# Fitting a nanobody to a polyhydroxyalkanoic acid system protein

How can a binder cover an oily surface while satisfying the polar groups scattered across it? That is the problem at this site on a polyhydroxyalkanoic acid system protein from Cellvibrionales, where helices bearing methionine and phenylalanine lie beside tyrosine-bearing strands and a short loop. Every structure and outcome here is computed, and none is measured.

Target sequence: MSSISISKSHNMSNMQLQSLVEGLGRDLQLKYGGNYQIKDNLVTYTYSGIKAQISFDKLEVNIQASLGFMMTAFKGAIEEKINLYLEEKIS

Starting nanobody: QVQLQESGGGLVQAGGSLRLSCAASGGTSGILVMGWFRQAPGKEREFVAASLVRFGFTYYADSVRGRFTISRDNAKNTVYLEMNSLKPEDTAVYYCAAAGEGDDKTLRAENFEFWGQGTQVTVSS

Structure prediction before any mutation:
Amino acid sequence: MSSISISKSHNMSNMQLQSLVEGLGRDLQLKYGGNYQIKDNLVTYTYSGIKAQISFDKLEVNIQASLGFMMTAFKGAIEEKINLYLEEKIS
Amino acid sequence: QVQLQESGGGLVQAGGSLRLSCAASGGTSGILVMGWFRQAPGKEREFVAASLVRFGFTYYADSVRGRFTISRDNAKNTVYLEMNSLKPEDTAVYYCAAAGEGDDKTLRAENFEFWGQGTQVTVSS
Repeated sequence: MSSISISKSHNMSNMQLQSLVEGLGRDLQLKYGGNYQIKDNLVTYTYSGIKAQISFDKLEVNIQASLGFMMTAFKGAIEEKINLYLEEKIS
Repeated sequence: QVQLQESGGGLVQAGGSLRLSCAASGGTSGILVMGWFRQAPGKEREFVAASLVRFGFTYYADSVRGRFTISRDNAKNTVYLEMNSLKPEDTAVYYCAAAGEGDDKTLRAENFEFWGQGTQVTVSS
């Protein structure tokens, strides 16, 4: 198993962030399939060897993902895409 | 039972290009990774390229990075290998392979569950 841990600072309100992380869970399910669950400020997405947890607090947005063994080779590409997404969406 | 069928192999001069196709059929919903291996005479089967089927991420062996491109058409359950700037050392039987989630640490041939019969690629100098 391999893991990804990414955090990004923000200047957004809790409302803006809640909407963003809930939308991300929904968009991942619509685009790739799988399941997501929302509890408070935490979105958990699961699909076929991936478990991703997306959350925020007053300082940061945090993404934690665990990757099955086969997916470890793709870790770098996945990290790059997550970082680009956060740069686009977080201000 | 997943079945894989390659096509597109052939003879090409050095510097040329070929496109391989691999169509998957039968029970494909459990496939996580599809990719390509190759085996030259007297050598072990070696990894070439792989793609995460649903997410589209790709990974390449160092020997082909920048020259080969793996892509896929999920509607047709088909992966492609576009091979450019071909060299004589690319001569091999190319095998399509697929795997589901497993406990293995790497993209090694022994961890792929399903295999095609192979297609010959020959690059003449």

Numbering runs sequentially along each chain, with no antibody scheme. Each step mutates the reference, the best design so far, and is compared with it. Mutations are always in the nanobody, whose binding loops are CDR1, CDR2 and CDR3.

## CDR1 and the target's loop

In which direction does Leu32 to Tyr, in CDR1, push predicted binding? Upward, and this design becomes the reference. The leucine rests on target Met71. Tyrosine instead lies against target Ser48 and Met70 and hydrogen bonds to the Ser48 backbone, while binder Phe55 picks up Met71. A ring tipped with a hydroxyl plausibly suits this border between oily helix and polar loop.

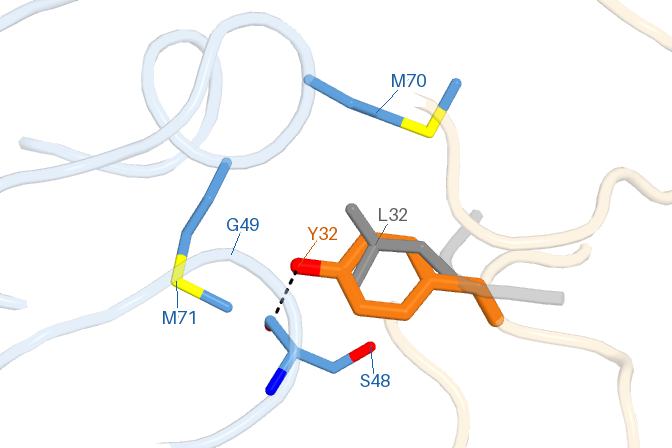
Leu32 to Tyr near target Ser48, Met70 and Met71, with the old side chain gray, the new one orange and target residues blue. The close-ups each come from a single predicted structure, whose polar contacts are dashed; the discussion ignores those that don't recur across predictions.

## CDR2 and its neighbors

Does Tyr59 to Arg, in CDR2, help or harm? Neither, really, in the prediction, so the reference stays. Tyrosine contacts target Ala73 and Phe74. Arginine keeps Phe74 and hydrogen bonds to the Ala73 backbone, apparently an even trade.

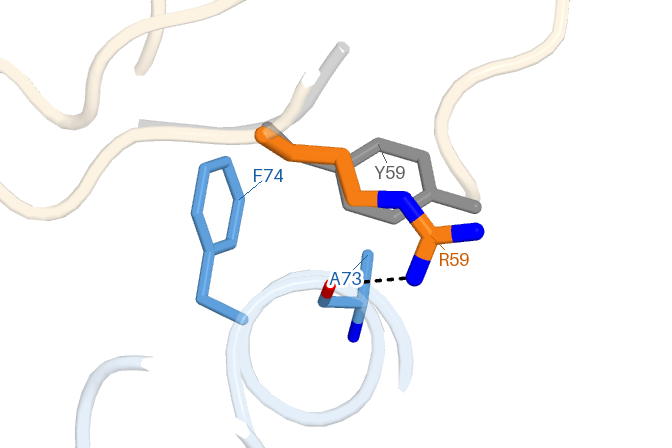
Tyr59 to Arg beside target Ala73 and Phe74.

Do Tyr32 to Leu, Phe57 to Leu in CDR2 and Ala99 to Gln in CDR3 together reduce predicted binding? Yes, and they are discarded. Leu32 gives up target Ser48, as does binder Glu101. Leu57 keeps target Ala77 and Ile78 but loses Phe74 and Lys81, and position 99 only grazes target Met70 either way. Binder Phe55 leaves Met71 and gains a backbone hydrogen bond to target Lys81. Reversing the first step probably costs something, but the blame cannot be divided.

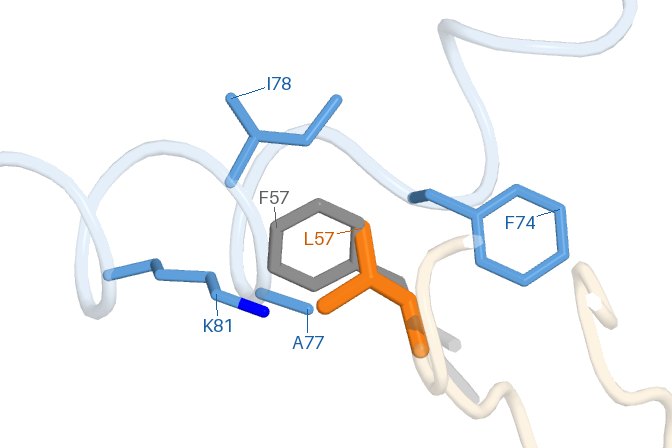
Phe57 to Leu among target Phe74, Ala77, Ile78 and Lys81.

Is predicted binding increased, decreased or unchanged by Phe57 to Tyr? Greatly decreased. Phenylalanine nestles among target Phe74, Ala77, Ile78 and Lys81, whereas the variant has no reliable placement. One added hydroxyl may crowd this hollow or be buried without a partner, though an uncertain structure cannot show which.

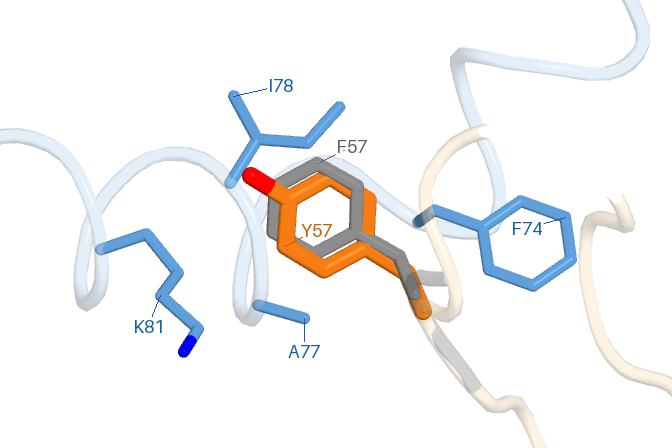
Phe57 to Tyr with target Phe74, Ala77, Ile78 and Lys81.

Would you expect Leu52 to Gln, in CDR2, to strengthen, weaken or preserve binding? It strengthens it, by this estimate, and joins the reference. Both side chains touch target Met71 and Phe74. Nearby, binder Val33 gains Phe74 and binder Arg54 gains the target's Tyr32, while binder Asp104 and Leu107 leave target Phe69 and Phe74, respectively. The interface may settle better, but the contacts offer no clear reason.

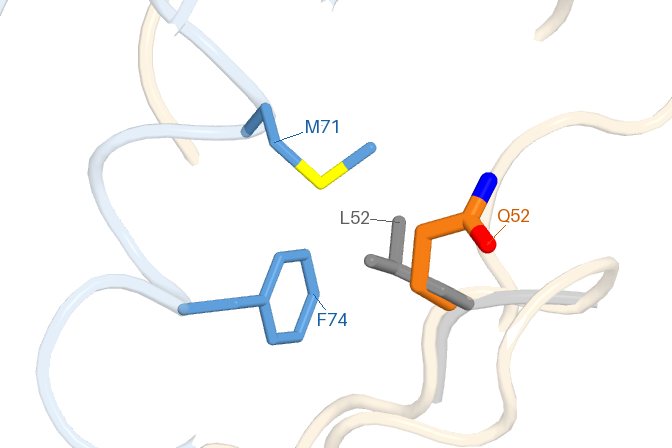
Leu52 to Gln against target Met71 and Phe74.

Would Phe57 to Thr be a gain or a loss? A large predicted loss, and the complex can no longer be modelled with confidence. The ring by now touches target Met71 as well as Phe74, Ala77, Ile78 and Lys81. Small, polar threonine probably cannot fill that space.

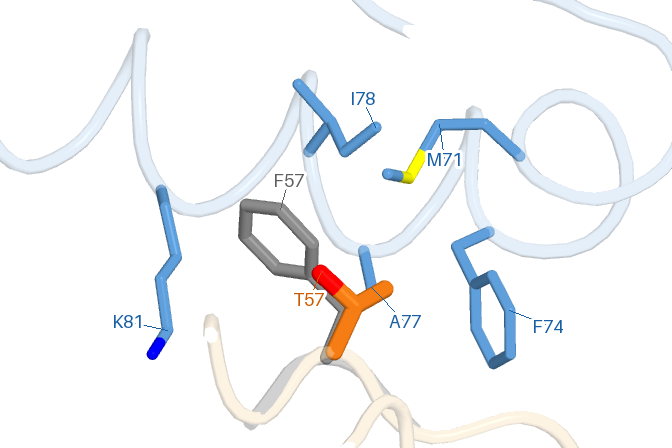
Phe57 to Thr, laid onto the earlier design's pose, with target Met71, Phe74, Ala77, Ile78 and Lys81.

Which way do Arg54 to Ser and Tyr59 to Leu in CDR2, with Asn111 to Asp in CDR3, move predicted binding? Upward, and all three enter the reference. Arginine touches the target's Tyr32 and hydrogen bonds to its Tyr47; serine still touches Tyr47 but bonds to target Ser48, which binder Glu101 releases. Leu59 keeps target Phe74 without Ala73, Asp111 loses a faint contact with target Met70, and binder Leu107 regains Phe74. The credit belongs to the set.

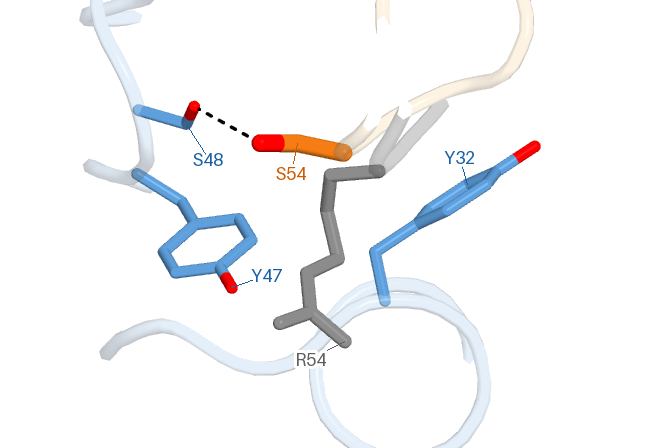
Arg54 to Ser near target Tyr32, Tyr47 and Ser48.

Does Phe55 to Leu, in CDR2, help or harm? It harms predicted binding severely. The ring spans target Tyr32, Tyr45, Tyr47, Ser48, Ile50 and Met71, while leucine retains only Tyr32, Tyr47 and Ile50. Binder Val33 also loses target Phe74, and a new hydrogen bond from binder Gln52 to Ser48 does not compensate. This aromatic patch seems to need a broad, flat partner.

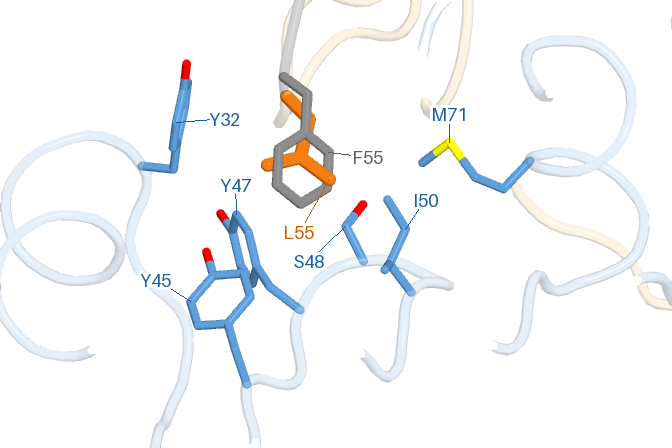
Phe55 to Leu among target Tyr32, Tyr45, Tyr47, Ser48, Ile50 and Met71.

## CDR1 and CDR3 around the target's helix

Does combining Tyr32 to Val with Asp103 to Glu and Leu107 to Met, both in CDR3, reduce predicted binding? Yes, sharply. Val32 keeps target Met70 but loses Ser48, which binder Gln52 bonds to instead. Glu103 presses more fully on target Phe69, and Met107 adds Met70 to target Ala73 and Phe74. Since those two gain contact, the missing tyrosine is the likeliest cause, though it is not isolated.

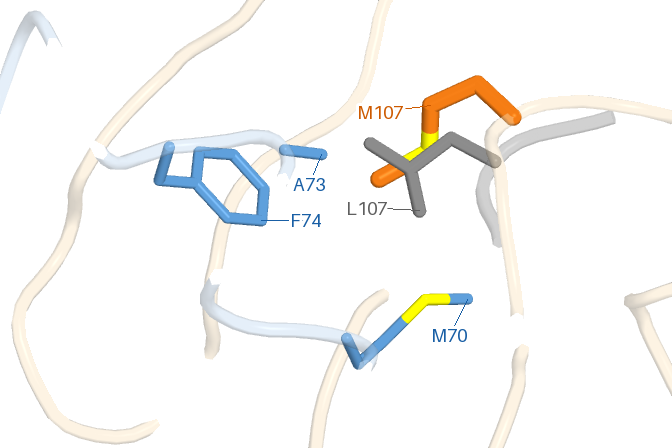
Leu107 to Met beside target Met70, Ala73 and Phe74.

How would you classify the effect of Thr106 to Tyr, in CDR3? Predicted binding is essentially unchanged, and threonine stays. It has no lasting contact with the target, whereas tyrosine reaches target Phe69. Extra contact at this edge appears to buy little.

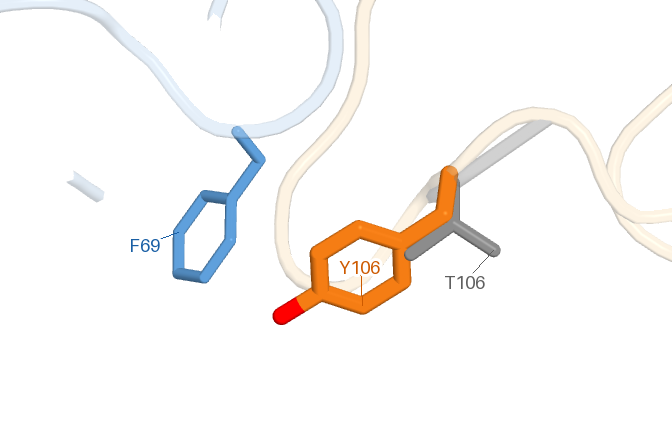
Thr106 to Tyr beside target Phe69.

What is your estimate for Val33 to Gly in CDR1, together with Gly100 to Asp and Gly102 to Arg in CDR3? They weaken binding greatly, by this estimate, leaving no trustworthy pose. Valine sits on target Met70 and Phe74; both glycines skim Met70, and Gly102 also skims target Phe69. Removing an oily side chain could hurt, as could crowding charges against an oily surface.

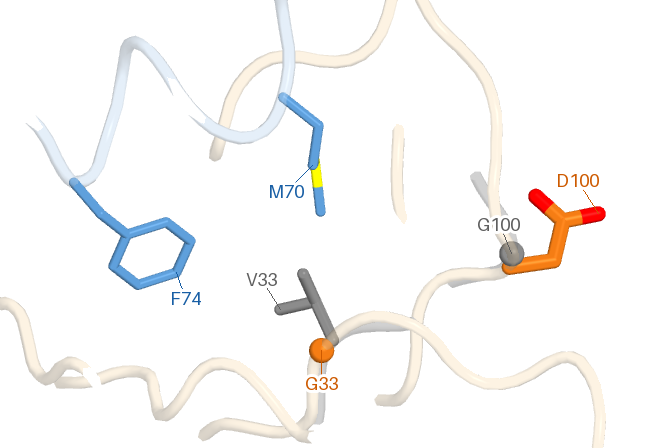
Val33 to Gly and Gly100 to Asp near target Met70 and Phe74.

Is Asp104 to Val, in CDR3, a gain or a loss? A large predicted loss. Both residues merely brush target Phe69, so the contacts do not explain it. Aspartate may help shape its own loop.

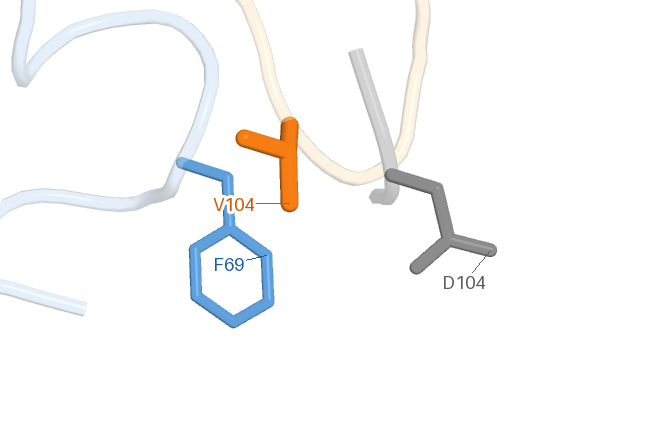
Asp104 to Val near target Phe69.

Where does Val33 to Asp send predicted binding? Far downward, with no dependable placement. Valine covers target Met70 and Phe74, and a carboxylate there would presumably shed water without finding a charged partner.

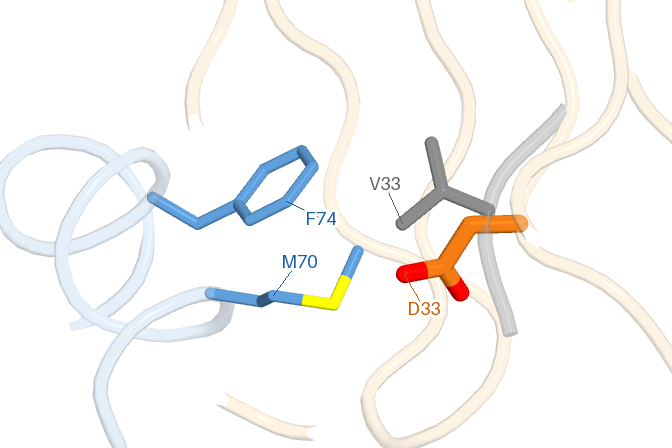
Val33 to Asp, laid onto the earlier design's pose, with target Met70 and Phe74.

## CDR2 and CDR1 between helix and loop

Does Phe57 to Leu, made alone, help or harm? It does great harm to predicted binding. Leucine keeps target Phe74, Ala77, Ile78 and Lys81 but misses Ile50 and Met71, which the ring reaches in this reference. Taken with tyrosine and threonine, this suggests the hollow needs both phenylalanine's reach and its nonpolar tip.

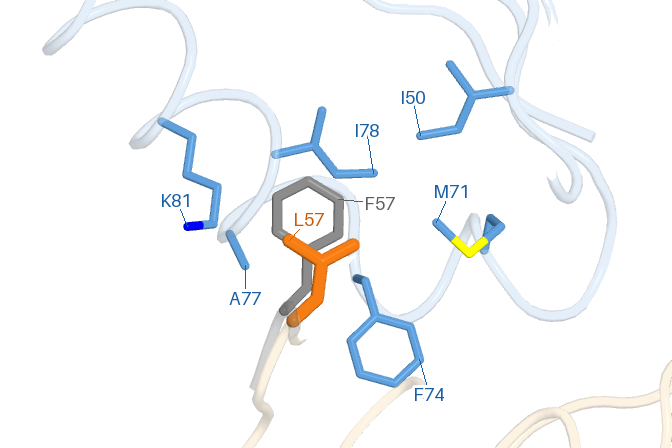
Phe57 to Leu among target Ile50, Met71, Phe74, Ala77, Ile78 and Lys81.

Does Ser54 to Gln reduce predicted binding? No, it holds about level, and serine stays. Glutamine preserves the contact with target Tyr47 and the hydrogen bond to target Ser48, and also leans on Ser48. Length seems to matter little here.

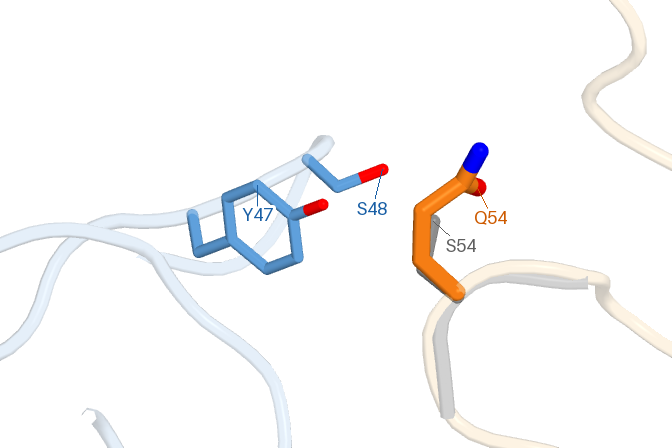
Ser54 to Gln beside target Tyr47 and Ser48.

Do Tyr32 to Ala, Val33 to Leu and Gly102 to Ile leave predicted binding increased, decreased or unchanged? Greatly decreased. Ala32 keeps target Met70 but loses Ser48, Leu33 retains target Met70 and Phe74, and Ile102 grazes only Met70. Binder Leu107 loses Phe74, while binder Gln52 bonds to Ser48. Losing the tyrosine again accompanies a decline, although the bulkier replacements may contribute.

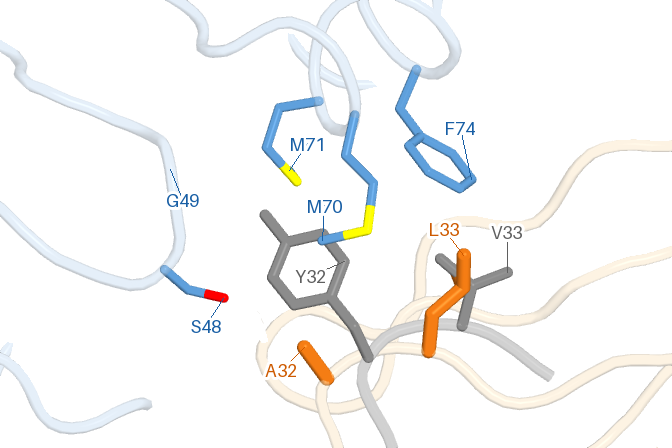
Tyr32 to Ala and Val33 to Leu near target Ser48, Met70, Met71 and Phe74.

Should Ser54 to Ala strengthen, weaken or preserve binding? It weakens it greatly, by this estimate. Alanine still touches target Tyr47 but cannot make serine's hydrogen bond to target Ser48, and binder Gln52 bonding there instead is no rescue. Arginine, serine and glutamine all hydrogen bond to the target, so that ability is probably what counts.

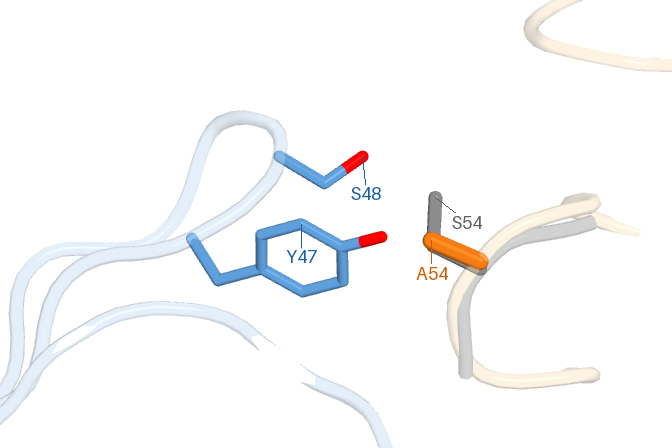
Ser54 to Ala beside target Tyr47 and Ser48.

## The whole interface

The best design carries Leu32 to Tyr, Leu52 to Gln, Arg54 to Ser, Tyr59 to Leu and Asn111 to Asp. It is predicted to bind far better than the start, with a confidently modelled interface.

Final nanobody: QVQLQESGGGLVQAGGSLRLSCAASGGTSGIYVMGWFRQAPGKEREFVAASQVSFGFTLYADSVRGRFTISRDNAKNTVYLEMNSLKPEDTAVYYCAAAGEGDDKTLRAEDFEFWGQGTQVTVSS

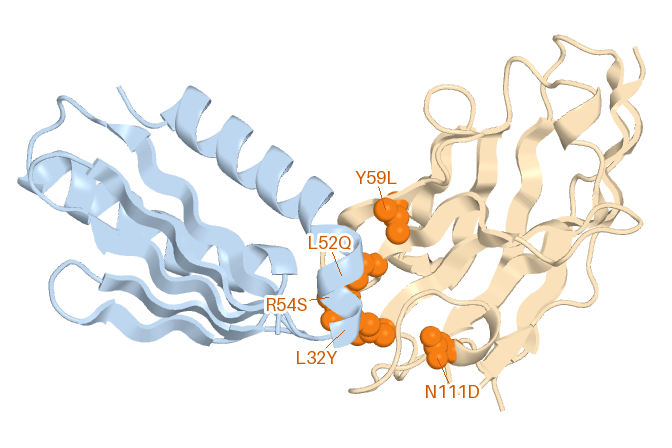
The final complex, with the target pale blue, the binder pale orange and side chains that differ from the start as orange spheres.

What does this target want? The predictions favor phenylalanine at binder position 55, against the tyrosine-rich patch, and at 57, reaching from target Ile50 to Phe74 and Ile78. Binder Val33 supplies a compact, oily cover for target Met70 and Phe74. For target Ser48, they favor a tyrosine at binder position 32 bonding to its backbone, and serine or glutamine at 54.

Glutamine is preferred to leucine at binder position 52, while 59 and 106 look tolerant. Binder Lys105 and Leu107 complete the contact with the helix. The predictions argue against shrinking either phenylalanine, adding a hydroxyl at 57, putting aspartate at 33, removing the polar group at 54, or swapping binder Asp104 for valine, however little it touches the target.